# Notebook: a 94-residue minibinder against a bacterial carboxypeptidase regulatory-like domain protein

The target is the carboxypeptidase regulatory-like domain-containing protein from a Marinimicrobia bacterium.

Target sequence: MKLIFKLTIIFSVLGFIWSCESPDSLEPVAGVEGKLFIEGEWPDSIQAVALIVLNSLDPGNLAAGLVSYSTPMLSPSKKSEYFFQLEPGFYFIAGAGLTIDPGIFFAKIDSFMASGNLPIVVLDKTPHLQRVIQLEDQEVIEIDQTILFSE

Starting binder, the first baseline: SRDRRVGRLALRLRKLARKSSGKEREEYEEAAAAANKLKFAAANLEIVIRLGSPREYREEVRKSFERKRKEFVKALRKAVGKKEADRLVKKYVD

A model of the two together, with the target as the first chain:
């Protein structure tokens, strides 16, 4: 029957559309969100702060493990919000201070990433960061972060 | 925001790659990698605009975005064909 065949085609098209998992979103994703607080006085050498997400801890080559970073906060900001859209997995979150002008940094970021010599300072010197995060599929967790400038 | 839309497309392409094999998987993986680079380029462009960076620096970041966009479109066309690639670029990138 032509009507039954047309209904089959319509269902096939609708099934293809539903393969995107949600009418209002593309794919369910995992993530981390929260607030970033800065306490203490900003050092003169630090011009901006961002959170970075790593999938490995190689202090000699942070660029190799870099998964994501937040919008930088400019000195002397005290508070910002962040969100990371991530695949399920294990991650480390750290604070990073930019030691050069952020505009220059982003204008030359491809060069910095290729060399692995990033003009950043890791702001949390604790080697076992409490920011080890395990994400499951479709899991978004909320974690507030504080970076303390002690000097 | 554009970087988040492109990021979701990158994750979708990576998921499609994991469900595929052979040449089809390699094409989805290449498109996903290019989408990830484009995601960062889109985020960087938004950042320098929000920061009010000098025009010279904003233009360099914009040029990098356009290069990454061209590379992504090329890889995406190989993975899903021109018609579907053009649709996805309009929906998620532009």

Structures and outcomes alike are computed: each verdict on binding is derived from scores of predicted interfaces, not from a measurement.

1. The first candidate carries one replacement, V61→I. V61 sits on the binder's helix 3, where it rests against F106 and A107 of the target. Predicted affinity is far lower, and the baseline stays as it is. The model no longer settles on a trustworthy arrangement of the two chains, so there are no new contacts to read. Isoleucine is only slightly larger than valine and just as greasy, so the likely problem is bulk in a snug spot.

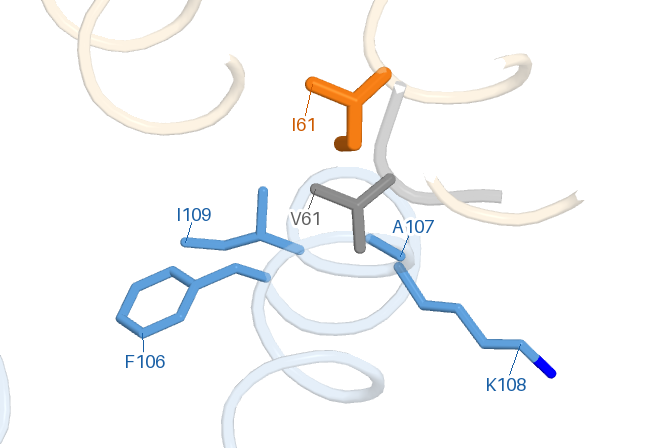
Close-up of V61→I near the target's F106, A107, K108 and I109, with the old side chain in gray, the new one in orange and the target in blue. The close-ups each come from a single predicted structure, whose polar contacts are dashed; the text goes by what most predictions agree on, which may be fewer bonds.

2. The same position changes again, this time V61→M. The baseline valine still lies against the target's F106 and A107; methionine is longer and more flexible, but also nonpolar. This replacement is predicted to diminish binding greatly, and it is not kept. Again no dependable pose emerges. As with isoleucine, the extra size is the plainest suspect, since the greasy character is unchanged.

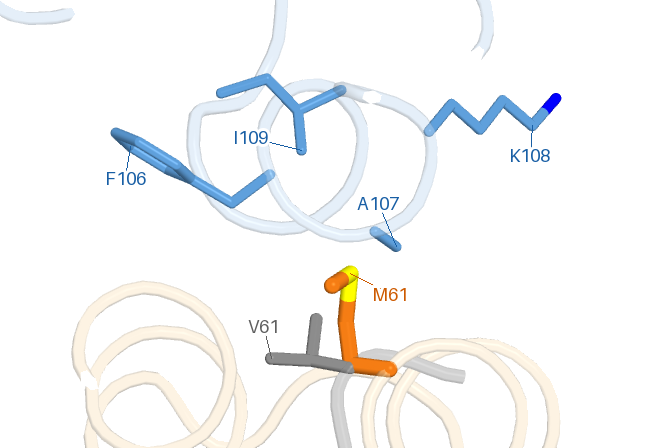
Close-up of V61→M with the target's F106, A107, K108 and I109.

3. This candidate makes three replacements: R14→K on helix 1, and N44→G and I47→V on helix 2. In the baseline, R14 packs on the target's E87 and forms a salt bridge with it, N44 hydrogen-bonds to Y69 and lies against F106, and I47 covers T71, P72 and F106. Predicted affinity is lower, so the baseline holds. K14 keeps the salt bridge but loses the packing, G44 hardly meets Y69 or F106, and V47 no longer reaches T71. The binder also shifts, and S64 loses its hydrogen bond to D110. Smaller side chains probably leave the surface less well covered, though the three effects cannot be separated.

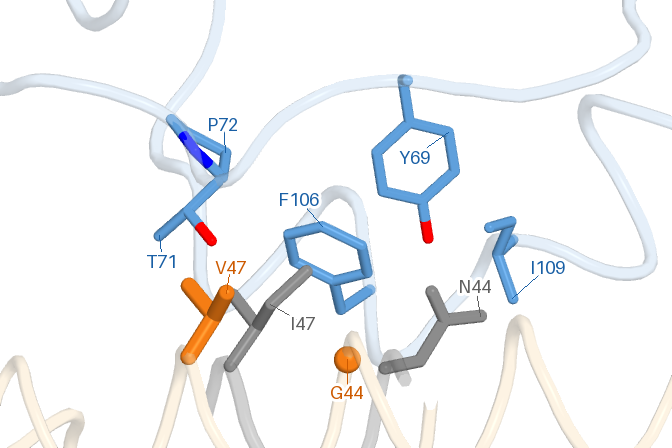
Close-up of I47→V and N44→G beside the target's Y69, T71, P72, F106 and I109.

4. A single replacement, Y57→L, falls on helix 3. The baseline tyrosine packs on the target's G103, I104 and A107, using a large aromatic ring that carries a hydroxyl group. Predicted affinity is higher, and this candidate becomes the new baseline. L57 touches the same three residues, while a shift in the pose costs S64 its hydrogen bond to D110. The likely reason is that a compact, fully nonpolar side chain suits this small, greasy patch better than tyrosine does.

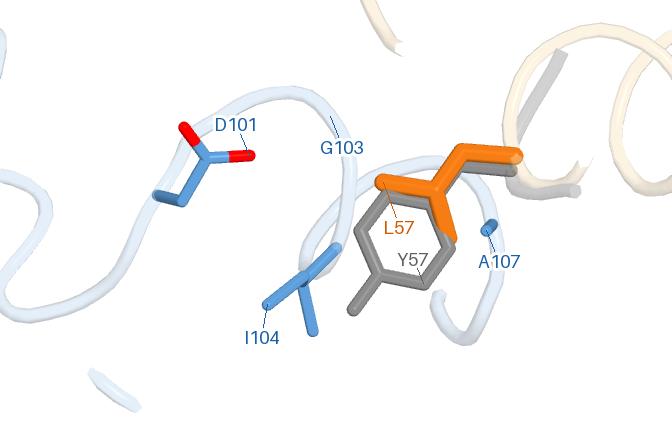
Close-up of Y57→L with the target's D101, G103, I104 and A107.

5. Two replacements come together on helix 2: K39→R and A43→Q. The side chain of K39 hydrogen-bonds to the backbone of the target's V67, while A43, a short methyl side chain, has no steady partner. The pair is predicted to boost binding, and both are carried forward. R39 preserves the bond to V67. Q43 gains a side-chain hydrogen bond to the backbone of Y69 and packs on that residue too. Elsewhere R8 now meets L26, while R12 leaves E27. The new polar contact at position 43 probably helps, but the pair was not tested apart.

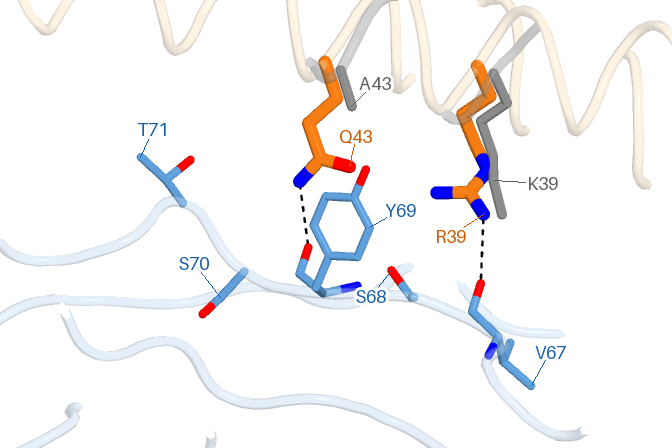
Close-up of K39→R and A43→Q along the target's V67, S68, Y69, S70 and T71.

6. The next candidate combines R14→M on helix 1 with F40→W and Q43→N on helix 2. In the baseline, R14 holds a salt bridge with the target's E87, F40 packs on S68 and Y69, and Q43 bonds to the backbone of Y69 while lying against it. Predicted affinity is far lower, leaving the baseline in place. No reliable pose remains, so the new contacts are unknown. Methionine cannot pair with the acidic E87, which may contribute, but the larger ring at 40 and the shorter amide at 43 are equally open to blame.

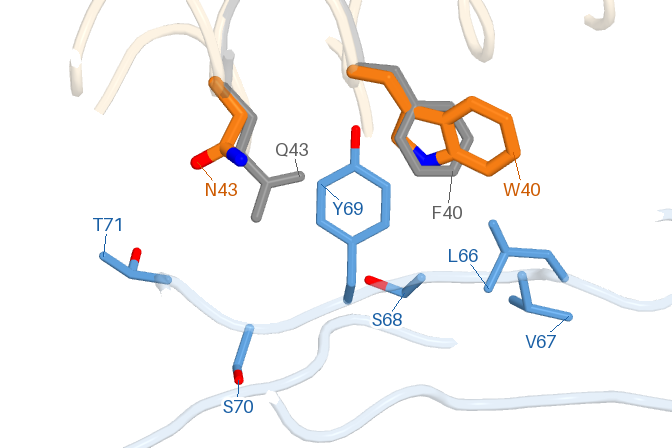
Close-up of F40→W and Q43→N, with the variant laid onto the earlier design's pose, near the target's L66, V67, S68, Y69, S70 and T71.

7. Here R12→E on helix 1 is paired with I47→L on helix 2. R12 only grazes the target's D24; I47 packs on T71, P72 and F106. Predicted affinity is essentially unchanged, and the baseline is retained. L47 keeps all three of its neighbors, and E12 merely brushes V13. The pose moves: V48 and L51 pick up packing on A107 and G103, and S53 bonds to the backbone of G103, but N44, L57 and E60 each lose a contact. Gains and losses may roughly cancel.

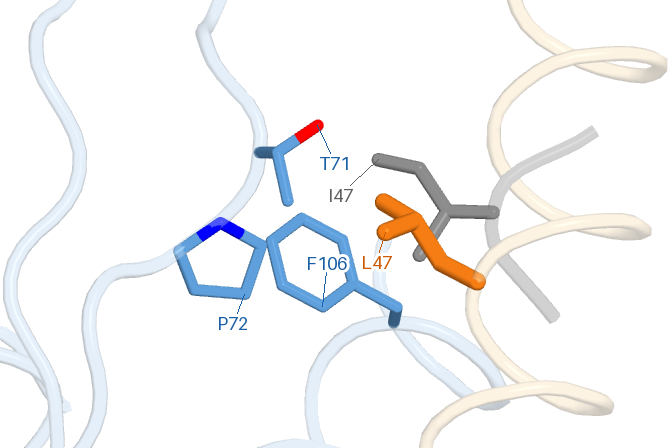
Close-up of I47→L with the target's T71, P72 and F106.

8. I47 changes once more, to methionine, alongside K91→F on helix 4. The baseline I47 covers the target's T71, P72 and F106, while K91 is only loosely near S25. The combination is predicted to diminish binding severely, so neither replacement is kept. Yet M47 still packs on the same three residues, and F91 sits loosely by P23. L11 gains Q85, while L57 and E60 both lose A107. Those losses look too modest to explain so large a drop, and the contacts do not say which replacement is responsible.

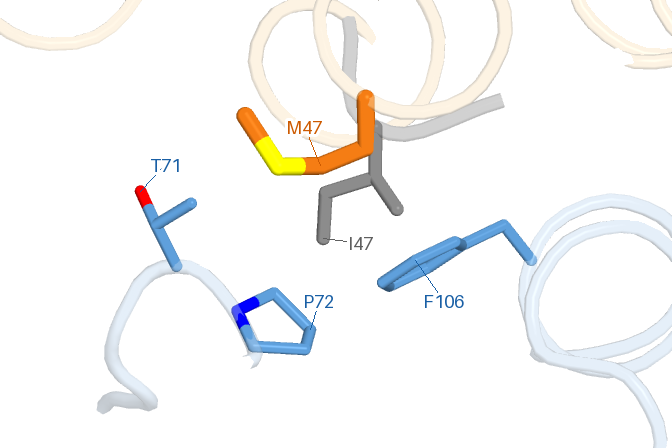
Close-up of I47→M with the target's T71, P72 and F106.

9. A lone replacement, R4→Q, sits near the start of helix 1. R4 packs on the target's F83, and its backbone hydrogen-bonds to Q85. Predicted affinity stays about level, and the baseline remains. Q4 gives up the packing on F83 but keeps the bond to Q85, which comes from the backbone and so does not need arginine's side chain. New salt bridges, E60 with K108 and K91 with D24, may offset the loss.

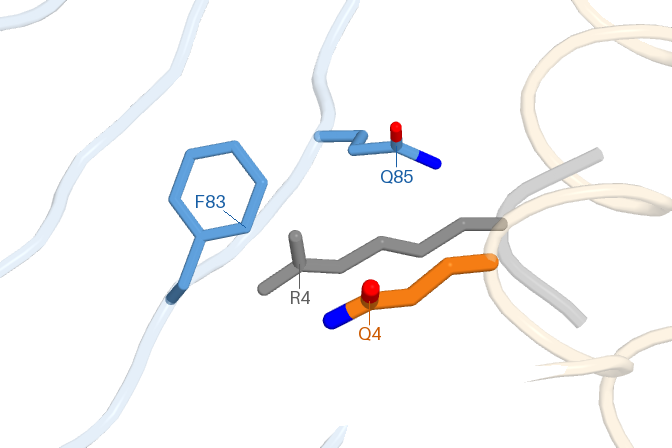
Close-up of R4→Q with the target's F83 and Q85.

10. Three replacements arrive at once: F40→H and L51→Y on helix 2, and L57→K on helix 3. All three baseline residues are greasy contacts: F40 on the target's S68 and Y69, L51 on L74 and P102, and L57 on G103, I104 and A107. Predicted affinity drops a long way, and the baseline is unchanged. The model offers no trustworthy pose. Putting polar or charged groups where nonpolar ones were buried is a reasonable suspect, although no single position can be blamed.

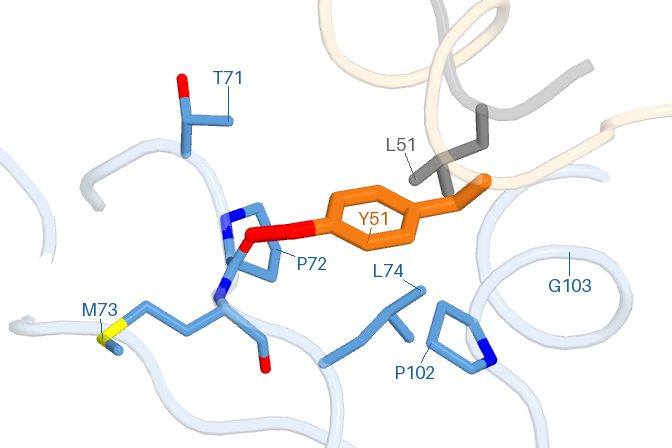
Close-up of L51→Y near the target's T71, P72, M73, L74, P102 and G103.

11. R18→G removes a whole side chain from helix 1. In the baseline, R18 forms a salt bridge with the target's E87. The replacement has almost no effect on predicted affinity, and the baseline keeps its arginine. G18 has no steady contact with the target. R14 also pairs with E87 in the baseline, so the charge at 18 is probably largely redundant.

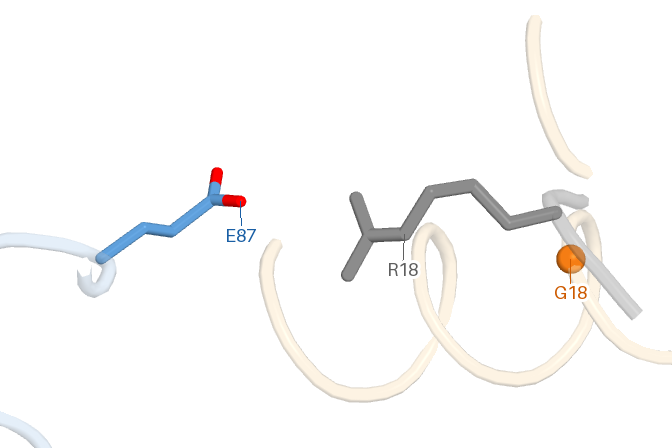
Close-up of R18→G with the target's E87.

12. This candidate joins R39→T to L51→Y, both on helix 2. R39 uses its side chain to bond to the backbone of the target's V67; L51 packs on L74 and P102. Together they are predicted to diminish binding strongly, and the baseline stands. Once more no dependable pose appears. Threonine is probably too short to replace arginine's reach, and tyrosine is bulkier and more polar than leucine, but the two effects stay entangled.

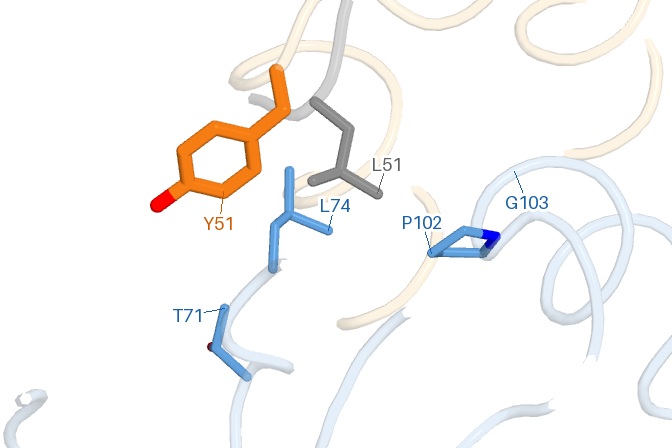
Close-up of L51→Y, with the variant laid onto the earlier design's pose, near the target's T71, L74, P102 and G103.

13. Helix 3 receives two replacements, V61→F and K68→H. V61 currently packs on the target's A107, and K68 forms a salt bridge with D110. Predicted affinity is far lower, so both are dropped. F61 does find F106 and I109, but H68 has no steady contact, and R8, I47 and L57 each lose a neighbor while L11 gains L86. The large ring may disturb the surrounding fit, and the lost charge pair may add to the damage.

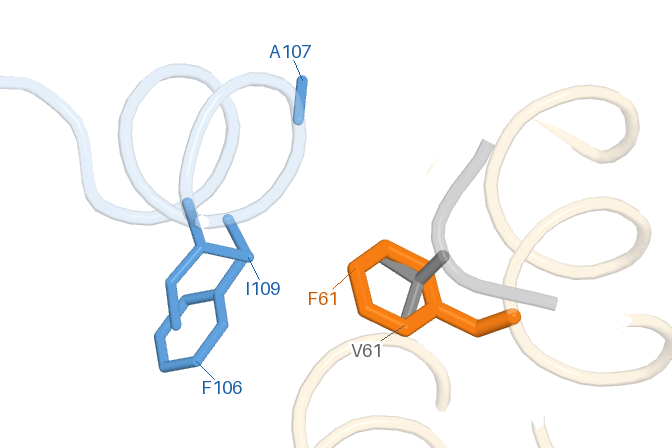
Close-up of V61→F with the target's F106, A107 and I109.

14. Three replacements follow: R12→N and K15→R on helix 1, and R50→G on helix 2. None of the old residues does much: R12 grazes the target's D24, K15 has no steady partner, and R50 only skims T71. Predicted affinity is higher, and all three enter the new baseline. N12 packs on P23 and S25 and bonds to their backbones through its side chain. R15 hydrogen-bonds to S25 and forms a salt bridge with E27, while G50 touches nothing steadily. L16 now reaches E21 and P23, and E60 pairs with K108. The new polar contacts around the 21–27 loop are the likely source of the gain, with the shares unresolved.

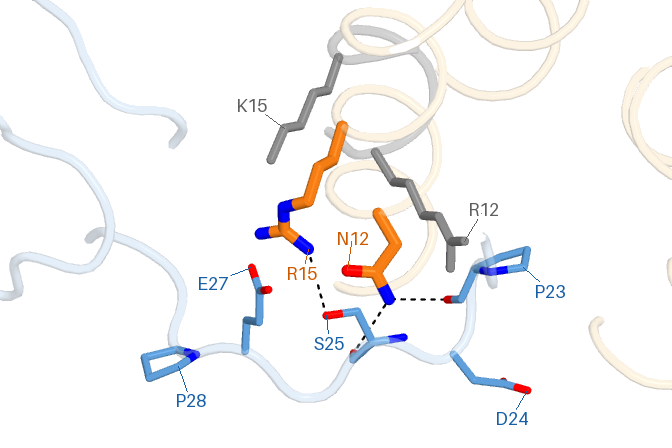
Close-up of R12→N and K15→R along the target's P23, D24, S25, E27 and P28.

15. E60→Y tests helix 3 on its own. E60 packs on the target's A107 and holds a salt bridge with K108. Predicted affinity barely moves, and the baseline stays. Y60 gives up the charge pair but lies against both A107 and K108. Elsewhere L13 gains P23, E84 bonds to S22, and R8 loses L26. Broader packing by the ring may compensate for the missing charge.

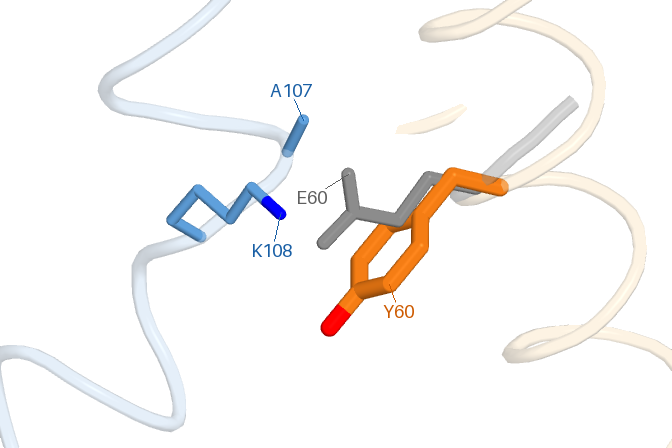
Close-up of E60→Y with the target's A107 and K108.

16. L16→I on helix 1 is combined with L57→Q on helix 3. L16 packs on the target's E21 and P23, and L57 on G103, I104 and A107. The pair leaves predicted affinity about where it was, and the baseline is not replaced. I16 adds S22 to its neighbors, and Q57 touches the same three residues as before. V48 and V61 gain F106, while E60 loses its salt bridge with K108. Glutamine's length may preserve the contact despite its polarity.

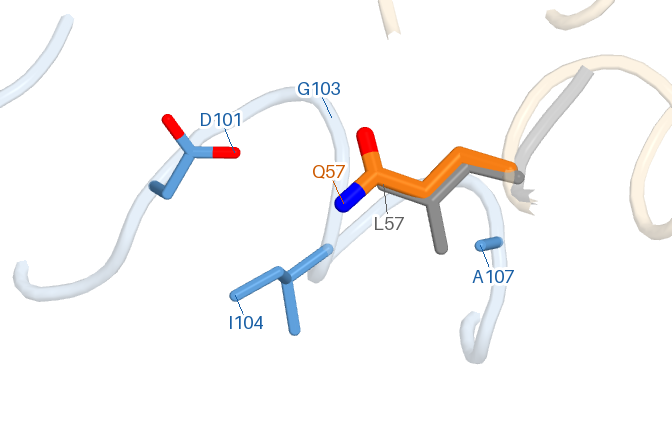
Close-up of L57→Q with the target's D101, G103, I104 and A107.

17. The last candidate trims two side chains: L51→V on helix 2 and E60→V on helix 3. L51 covers the target's L74 and P102; E60 packs on A107 and pairs with K108. Predicted affinity holds roughly steady, so the baseline is kept. V51 retains L74 but not P102, and V60 retains only A107. R8 also loses its bond to the backbone of S25, and L57 its contact with A107. New packing of V48 and V61 on F106 may balance these losses.

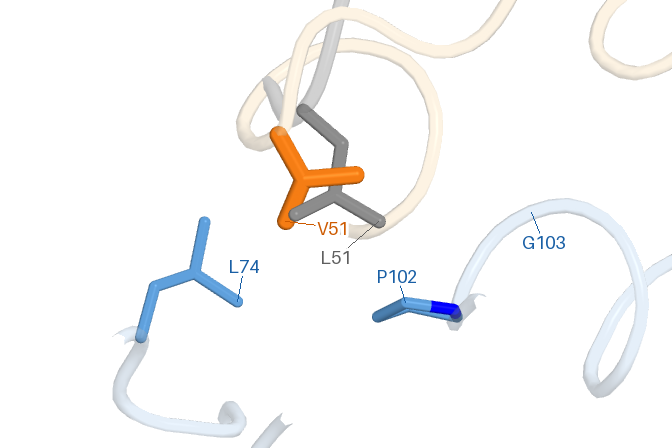
Close-up of L51→V with the target's L74, P102 and G103.

The best design overall is the baseline set by candidate 14. It differs from the start by Y57→L, K39→R, A43→Q, R12→N, K15→R and R50→G, and its predicted affinity is far higher than the starting binder's.

Final binder: SRDRRVGRLALNLRRLARKSSGKEREEYEEAAAAANKLRFAAQNLEIVIGLGSPRELREEVRKSFERKRKEFVKALRKAVGKKEADRLVKKYVD

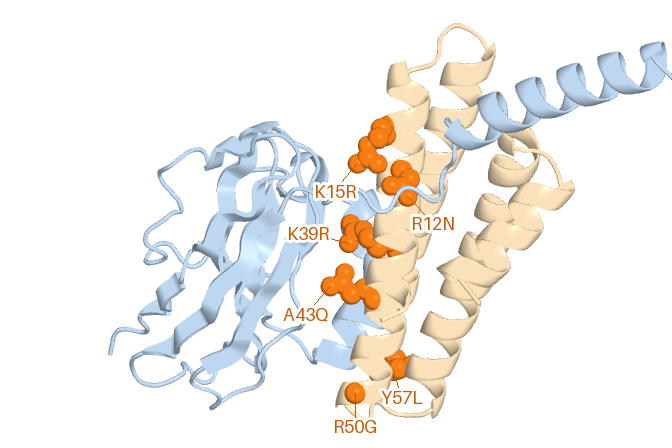
The whole final complex, with the target in pale blue, the binder in pale orange and the side chains that differ from the start as orange spheres.

**What this target wants from a binder**

The predictions favor a greasy center flanked by polar and charged contacts. On helix 3, position 61 should stay a small valine beside the target's A107: isoleucine and methionine each fail alone, and phenylalanine fails alongside K68→H. Position 57 favors leucine over tyrosine against G103, I104 and A107; glutamine appears tolerable, while lysine occurs only in a failed combination. On helix 2, keep F40 on S68 and Y69, and a nonpolar residue at 51 near L74 and P102, where both combinations containing tyrosine fail. I47 tolerates leucine, but the valine and methionine combinations fare worse.

Around this center, side chains that can hydrogen-bond to the target's backbone look useful: R39 at V67, Q43 at Y69, and N12 at P23 and S25. Arginine at 15 suits the acidic E27, and R14 is worth keeping opposite E87, though its replacements were never tested alone. R4, R18 and E60 seem more forgiving and leave room for other needs. The main things to avoid are added bulk at 61, and polar or charged substitutions in the greasy center without separate tests. Since several gains and losses came from combined replacements, testing those changes singly is the natural next step.